A binder for this site on the Mu-like prophage protein gp16, from Treponema, faces a mixed chemical problem. The surface is mostly helical, with nonpolar side chains set among acidic and basic ones and a histidine on a neighboring loop. Covering nonpolar groups is generally favorable, but taking water away from a charge is costly unless a partner replaces it.

Target sequence: MDKRSNRSRLISLIHAQKNSAGLDEETYRLIVSGATGKHSCSECSMKELKEIFSDLNSVLSKQGKECYSFYPRWENPSMCDAVTARAKKLLGKDWKKRLDLFAKSRFKKDSYTKCDNNELKSVMAFLSKIDRKERVAK

The starting design is an antibody Fv: VH: QVQLVQSGAEVKKPGSSVKVSCKASGGTLNNTAVSWVRQAPGQGLEWMGGIIVIVGRTNYAQKFQGRVTITADESTSTAYMELSSLRSEDTAVYYCARGDVSKGSGFDIWGQGTMVTVSS VL: DIQMTQSPSTLSASVGDRVTITCRASRDVDKYLAWYQQKPGKAPKLLIYLASNLQSGVPSRFSGSGSGTEFTLTISSLQPDDFATYYCQQYESFLLSTFGGGTKVEIK

Backbone model:
């Protein structure tokens, strides 16, 4: 299994596009800088890398060559996003109110979105307790 | 060796548009960025925007966003700048310019300039 | 857009003088700064690129220094041919550039 991140996989595809298009370093740097304002892929966000990828496919298309496809894999969301998604599923319409009350009671924070990663692990554990209770009752 | 040759002077009325061409002679624009720079009489240089010819990607100075369109024709090695909704303040000499990407230079090659006069 | 502040706007000097022109960027542009000379009725001429590299054919009395936000063009001994207007330019991106306001070097 390829265990590289989506970002690393996209950078590899960009380098493959460069080589397939036969671009020298100067033309490649021109394309990167034009799309992003930056000088290397290592400085770029995923959004910026997708701009470079799109531009390089346009070069390949003009050359009559096959374009590349990028199929992102599922990656774990941030801890906050994971808590949010699970709370919406488990707690219904009052999900945010209940998370915010837990964060205020346990960590003295007005919202769960202000919790650090260790605190969010506790929020996830709280949701796990609710999930177990809900499954037993149903 | 490479020269940039621009279209001739133009006189325009307010509210109209102008399109200036910039043709590479003795080379190509295809692996370059072409910029457009203007200079009103007695004033400084003002970067308007540019295009990376091989991919057609453009960017514009905020002042001109919405009024300027920069394009290129790879087959003729010609770049174009179109400025719409002309006002008297747009009276200027318009230059195209490019740099040497291998050296990371600024603009080492400039067109001769195109005078655009906007008057009623 | 990055702002480029060039000073002075006008400079009076005599042949033989050492001339210094400064350019300040509103944020770090690394070494991506160029200097140009322009005479009336002519397109600008590149003098210095990447802050300190002398363009081919430019006399060695011209030099550039600086990085980040502060840059200097120096003419070590001003010659009659050097009376002109000088511009700095940031070009950190190939598709985003800003010129300074210019420095007119006049005969004293």

HC and LC mark the binder's heavy and light chains, each numbered sequentially rather than by an antibody convention. All structures and outcomes here come from computation, and none has been checked by experiment. Each trial alters the running best, initially the starting design, and is compared with it.

## Trial 1: HC V53N

HC V53, in CDR-H2, only grazes target K62. What happens when HC V53N puts a polar amide here?

Prediction: The substitution is strongly deleterious and is discarded. Asparagine stays just as marginal to K62, so the contacts do not explain the loss. A nonpolar side chain may be needed to support the shape of the loop.

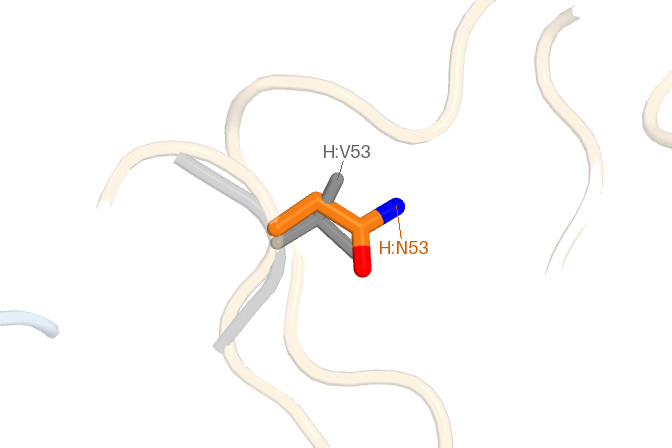
HC V53N is shown with the old side chain gray and the new one orange; target residues, blue in the close-ups, are too distant to appear here. These views use one predicted model apiece and draw its polar contacts as dashes; the description keeps to bonds found in a majority of the models.

## Trial 2: LC E92L

LC E92, in CDR-L3, hydrogen-bonds through its backbone to target H39. How does LC E92L, which removes the negative charge, fare?

Prediction: The effect is neutral, and the starting design remains the running best. Leucine keeps the backbone bond, and LC F94 gains contact with H39. A bond made by the main chain probably depends little on the side chain attached.

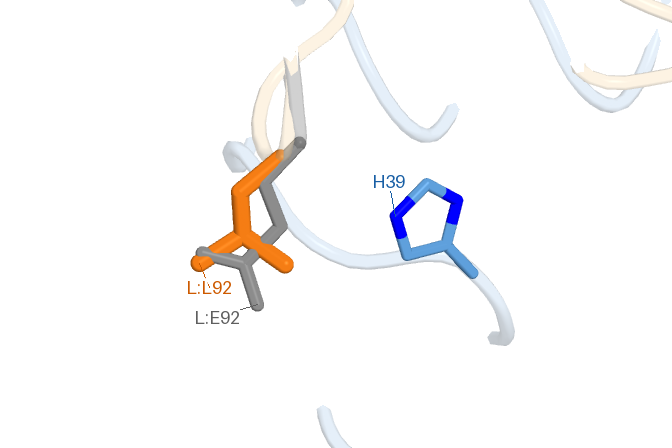
LC E92L is shown with target H39.

## Trial 3: HC V55Y

HC V55, in CDR-H2, rests against target I31 and D55. What comes of introducing a phenol ring with HC V55Y?

Prediction: The variant performs about as well as the running best and is not kept. Tyrosine retains valine's contacts, reaches target V59 and hydrogen-bonds to D55. LC Y32 also gains a hydrogen bond to target R29, and LC F94 meets H39. However, HC I52 loses target G34, while HC I54 loses I31 and its backbone bond to K62. The gains and losses plausibly cancel.

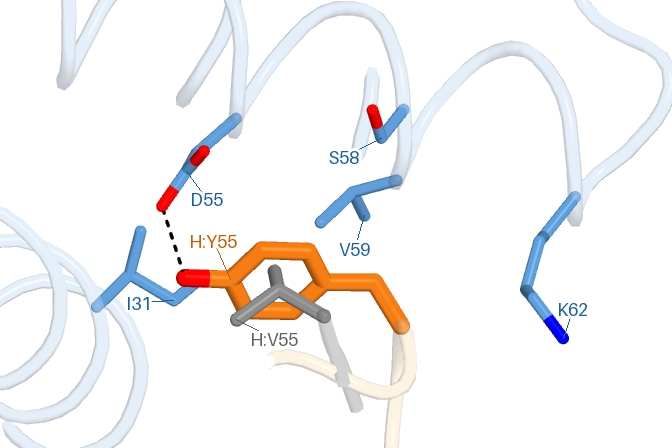
HC V55Y is shown with target I31, D55, S58, V59 and K62.

## Trial 4: HC R57P

HC R57, in CDR-H2, lies against target G34 and A35 and forms salt bridges with E51 and D55. How does the design respond to HC R57P?

Prediction: It underperforms badly in silico, and arginine stays. The variant cannot be placed reliably on the target. Proline offers the acidic residues no countercharge and may also distort the backbone, and this trial cannot separate those effects.

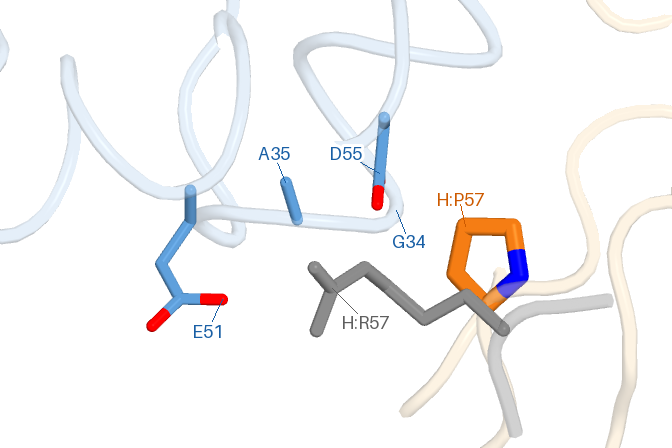
HC R57P, laid onto the earlier design's pose, is shown with target G34, A35, E51 and D55.

## Trial 5: LC Y32Q

LC Y32, in CDR-L1, leans on target H39. What follows when LC Y32Q exchanges the ring for a flexible amide?

Prediction: Little changes overall, and tyrosine is retained. Glutamine hardly reaches H39, and the backbone bond from LC E92 to that histidine disappears, while HC N31 gains contact with target T27. Either the H39 contacts contribute modestly or the new contact compensates.

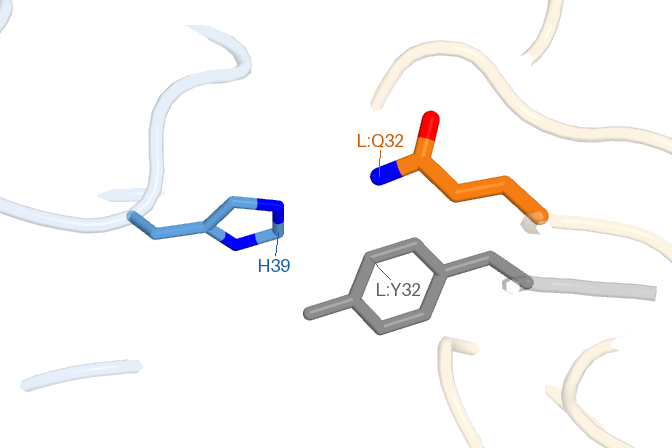
LC Y32Q is shown with target H39.

## Trial 6: HC V55W

The running best still has HC V55 against target I31 and D55. What does the indole of HC V55W do in this space?

Prediction: Tryptophan is predicted to be severely deleterious and is rejected. No trustworthy binding arrangement emerges. Since tyrosine is tolerated, aromatic character alone is unlikely to be the problem. The broader fused ring probably exceeds the available room, and it lacks tyrosine's hydroxyl for D55.

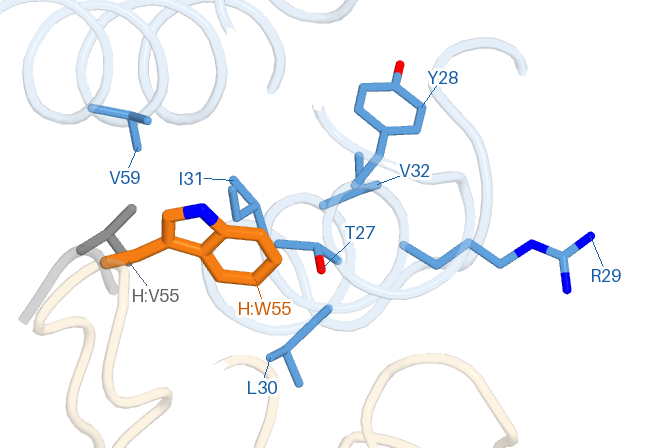
HC V55W, laid onto the earlier design's pose, is shown with target residues T27 through V32 and V59.

## Trial 7: LC L95Y

LC L95, in CDR-L3, covers target G34, where the lack of a side chain exposes the helix backbone. How does LC L95Y compare?

Prediction: The variant underperforms in silico, so leucine remains. Tyrosine still covers G34, and LC S93 picks up target G37. But neighboring LC F94 loses its contacts with target L30 and S33, including its backbone bond to S33. The longer side chain seems to push the loop out of its seat.

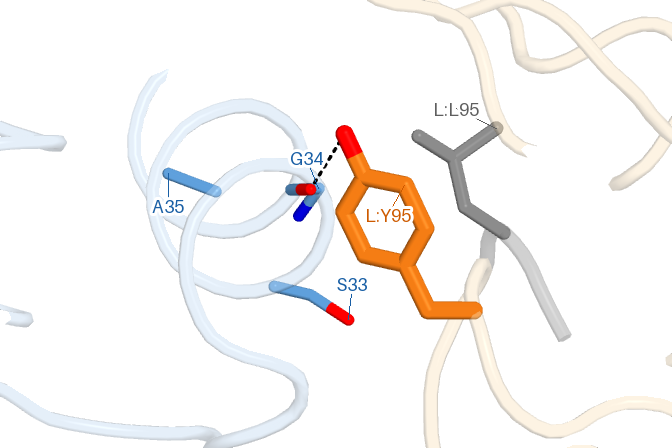
LC L95Y is shown with target S33, G34 and A35.

## Trial 8: HC V53I

HC V53 sits at the fringe of the interface, just brushing target K62. What is the effect of the extra carbon in HC V53I?

Prediction: It makes no appreciable difference and is not carried forward. Isoleucine also only skims K62. Valine and isoleucine are both nonpolar and beta-branched, unlike asparagine, which supports the idea that this position shapes the binder's own loop.

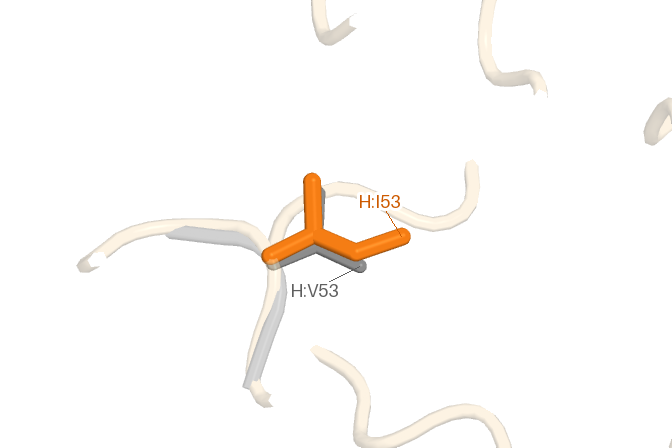
HC V53I is shown with no target residue near enough to be drawn.

## Trial 9: LC F94A

LC F94, in CDR-L3, touches target L30 and S33, and its backbone hydrogen-bonds to S33. What results when LC F94A trims it to a methyl group?

Prediction: The substitution is beneficial, and this variant becomes the running best. Alanine keeps both the packing and the backbone bond at S33 but gives up L30. HC V101 also loses L30, and HC R57 loses target G34. Fewer contacts do not readily explain a better result, though the ring may have been crowding the helix.

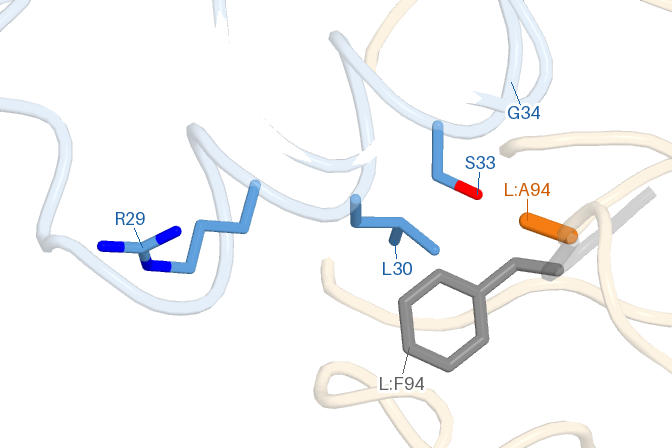
LC F94A is shown with target R29, L30, S33 and G34.

## Trial 10: HC N31K

HC N31, in CDR-H1, makes glancing contact with target T27 and L30. How does adding a positive charge through HC N31K play out?

Prediction: The outcome is neutral, leaving the LC F94A design as the running best. Lysine brushes the same residues and target D24, but forms no salt bridge. At this edge, its charge probably stays mostly in water.

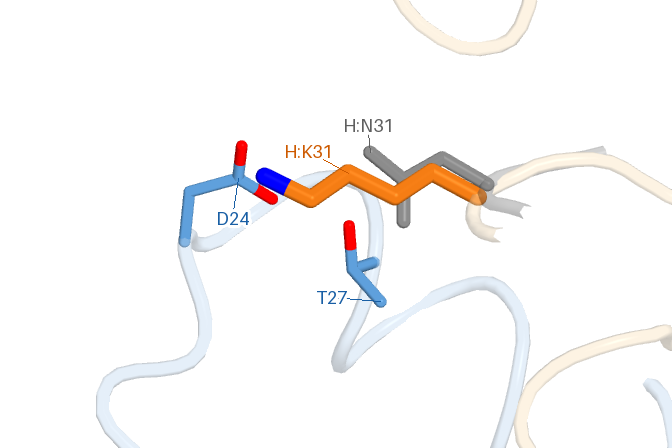
HC N31K is shown with target D24 and T27.

## Trial 11: HC R57F

In the running best, HC R57 contacts target A35 and pairs with E51 and D55. What happens when HC R57F supplies bulk without charge?

Prediction: The change is heavily deleterious and is dropped. The binder is modelled in a different pose, with phenylalanine against target L10, K50, F53 and F70. Proline and phenylalanine differ greatly, yet both remove the salt bridges, suggesting that charge pairing holds the binder at its original site.

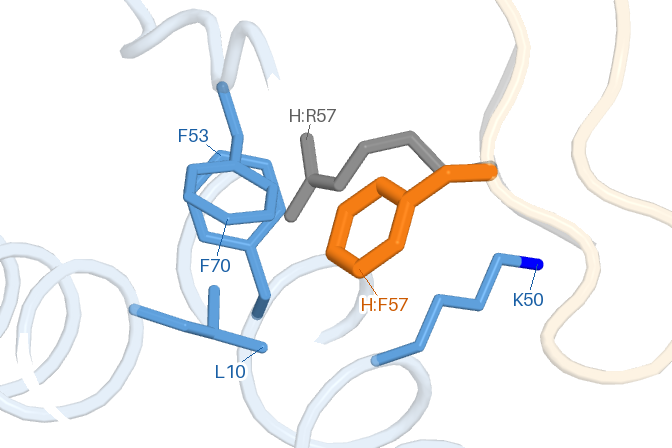
HC R57F is shown with target L10, K50, F53 and F70, with the old binder laid onto the new pose.

## Trial 12: HC V101P

HC V101, in CDR-H3, now rests only on target E26. How does the backbone constraint of HC V101P affect the design?

Prediction: The variant outperforms the running best in silico and replaces it, carrying LC F94A along. Proline holds on to E26 and restores contact with target L30. Its ring likely offers a compact nonpolar surface to the helix and may steady the loop in a suitable shape.

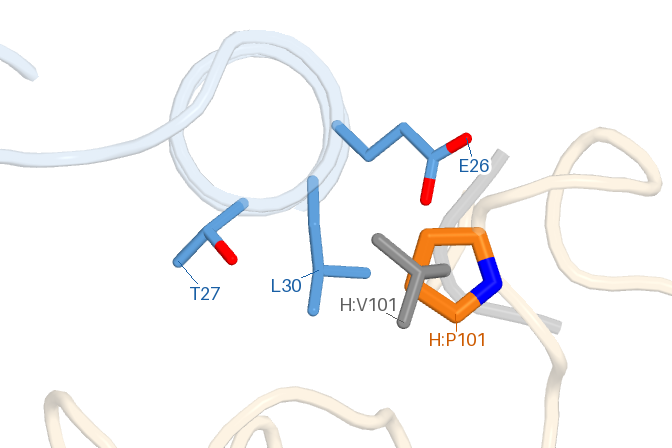
HC V101P is shown with target E26, T27 and L30.

## Trial 13: HC S105G/LC E92L

HC S105, in CDR-H3, scarcely meets target L30, while LC E92 bonds to target H39 through its backbone. What does HC S105G/LC E92L do?

Prediction: Together the substitutions are beneficial, and both join the running best. Glycine remains marginal to L30, and leucine preserves the H39 bond. HC P101 gains target T27, and LC A94 gains L30. HC I52 shifts from L30 and G34 to target I31, which HC I54 leaves.

The loops appear to resettle along the helix. LC E92L alone is neutral in the starting design, but neither substitution is tried alone in this background, so neither can be given the credit.

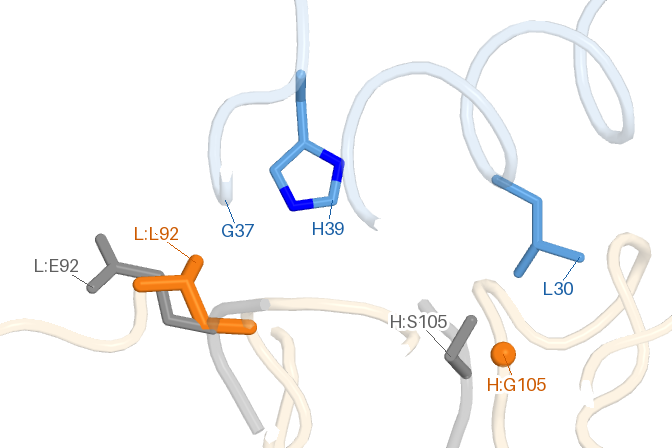
HC S105G/LC E92L is shown with target L30, G37 and H39.

## Trial 14: LC Y32F

LC Y32 now both lies against target H39 and hydrogen-bonds to it. What is the consequence of removing its hydroxyl with LC Y32F?

Prediction: The result is essentially unchanged, and the running best keeps tyrosine. Phenylalanine preserves the ring contact without the hydrogen bond. That bond probably adds little, consistent with the earlier tolerance of glutamine.

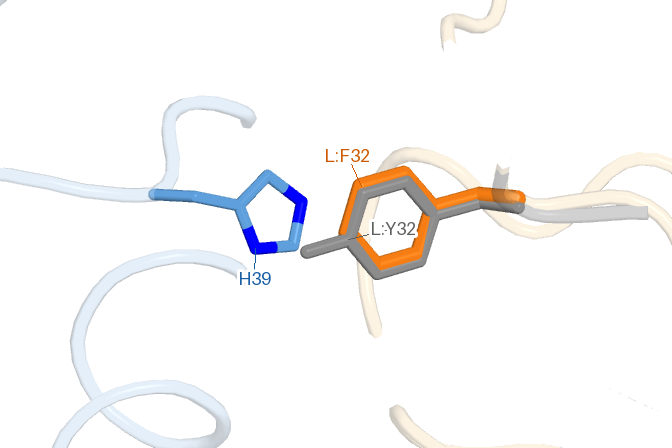
LC Y32F is shown with target H39.

## The resulting design

The overall best comes from trial 13 and carries HC V101P/S105G and LC E92L/F94A. It far outperforms the starting design in silico, and its interface is modelled with confidence.

Final sequence: VH: QVQLVQSGAEVKKPGSSVKVSCKASGGTLNNTAVSWVRQAPGQGLEWMGGIIVIVGRTNYAQKFQGRVTITADESTSTAYMELSSLRSEDTAVYYCARGDPSKGGGFDIWGQGTMVTVSS VL: DIQMTQSPSTLSASVGDRVTITCRASRDVDKYLAWYQQKPGKAPKLLIYLASNLQSGVPSRFSGSGSGTEFTLTISSLQPDDFATYYCQQYLSALLSTFGGGTKVEIK

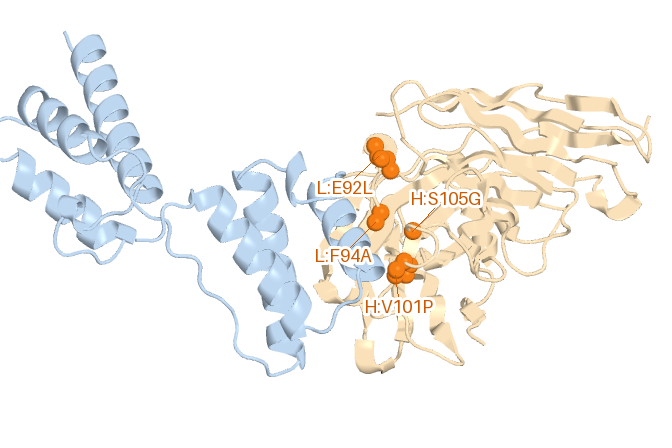
The whole final complex is shown with the target pale blue, the binder pale orange and the side chains that differ from the start as orange spheres.

## What this target wants

The predictions favor arginine at HC 57, paired with target E51 and D55. Nearby, HC I52, I54 and V55 cover target I31 and V59 with branched nonpolar side chains, while target K62 is met by the HC I54 backbone and a salt bridge from framework HC E74. HC 53 does best with valine or isoleucine, despite its slight contact.

Along target E26 to G34, compact residues are favored: proline at HC 101 against E26, T27 and L30, alanine at LC 94 with its backbone bonded to S33, and leucine at LC 95 over G34. Glycine at HC 105 and leucine at LC 92 are favored as a pair. The side chains at LC 32, beside target H39, and at HC 31 appear more forgiving.

The predictions argue against uncharged replacements for HC R57, asparagine at HC 53, tryptophan at HC 55 and tyrosine at LC 95. Overall, they favor preserved charge pairs and a close fit to the helix over added bulk.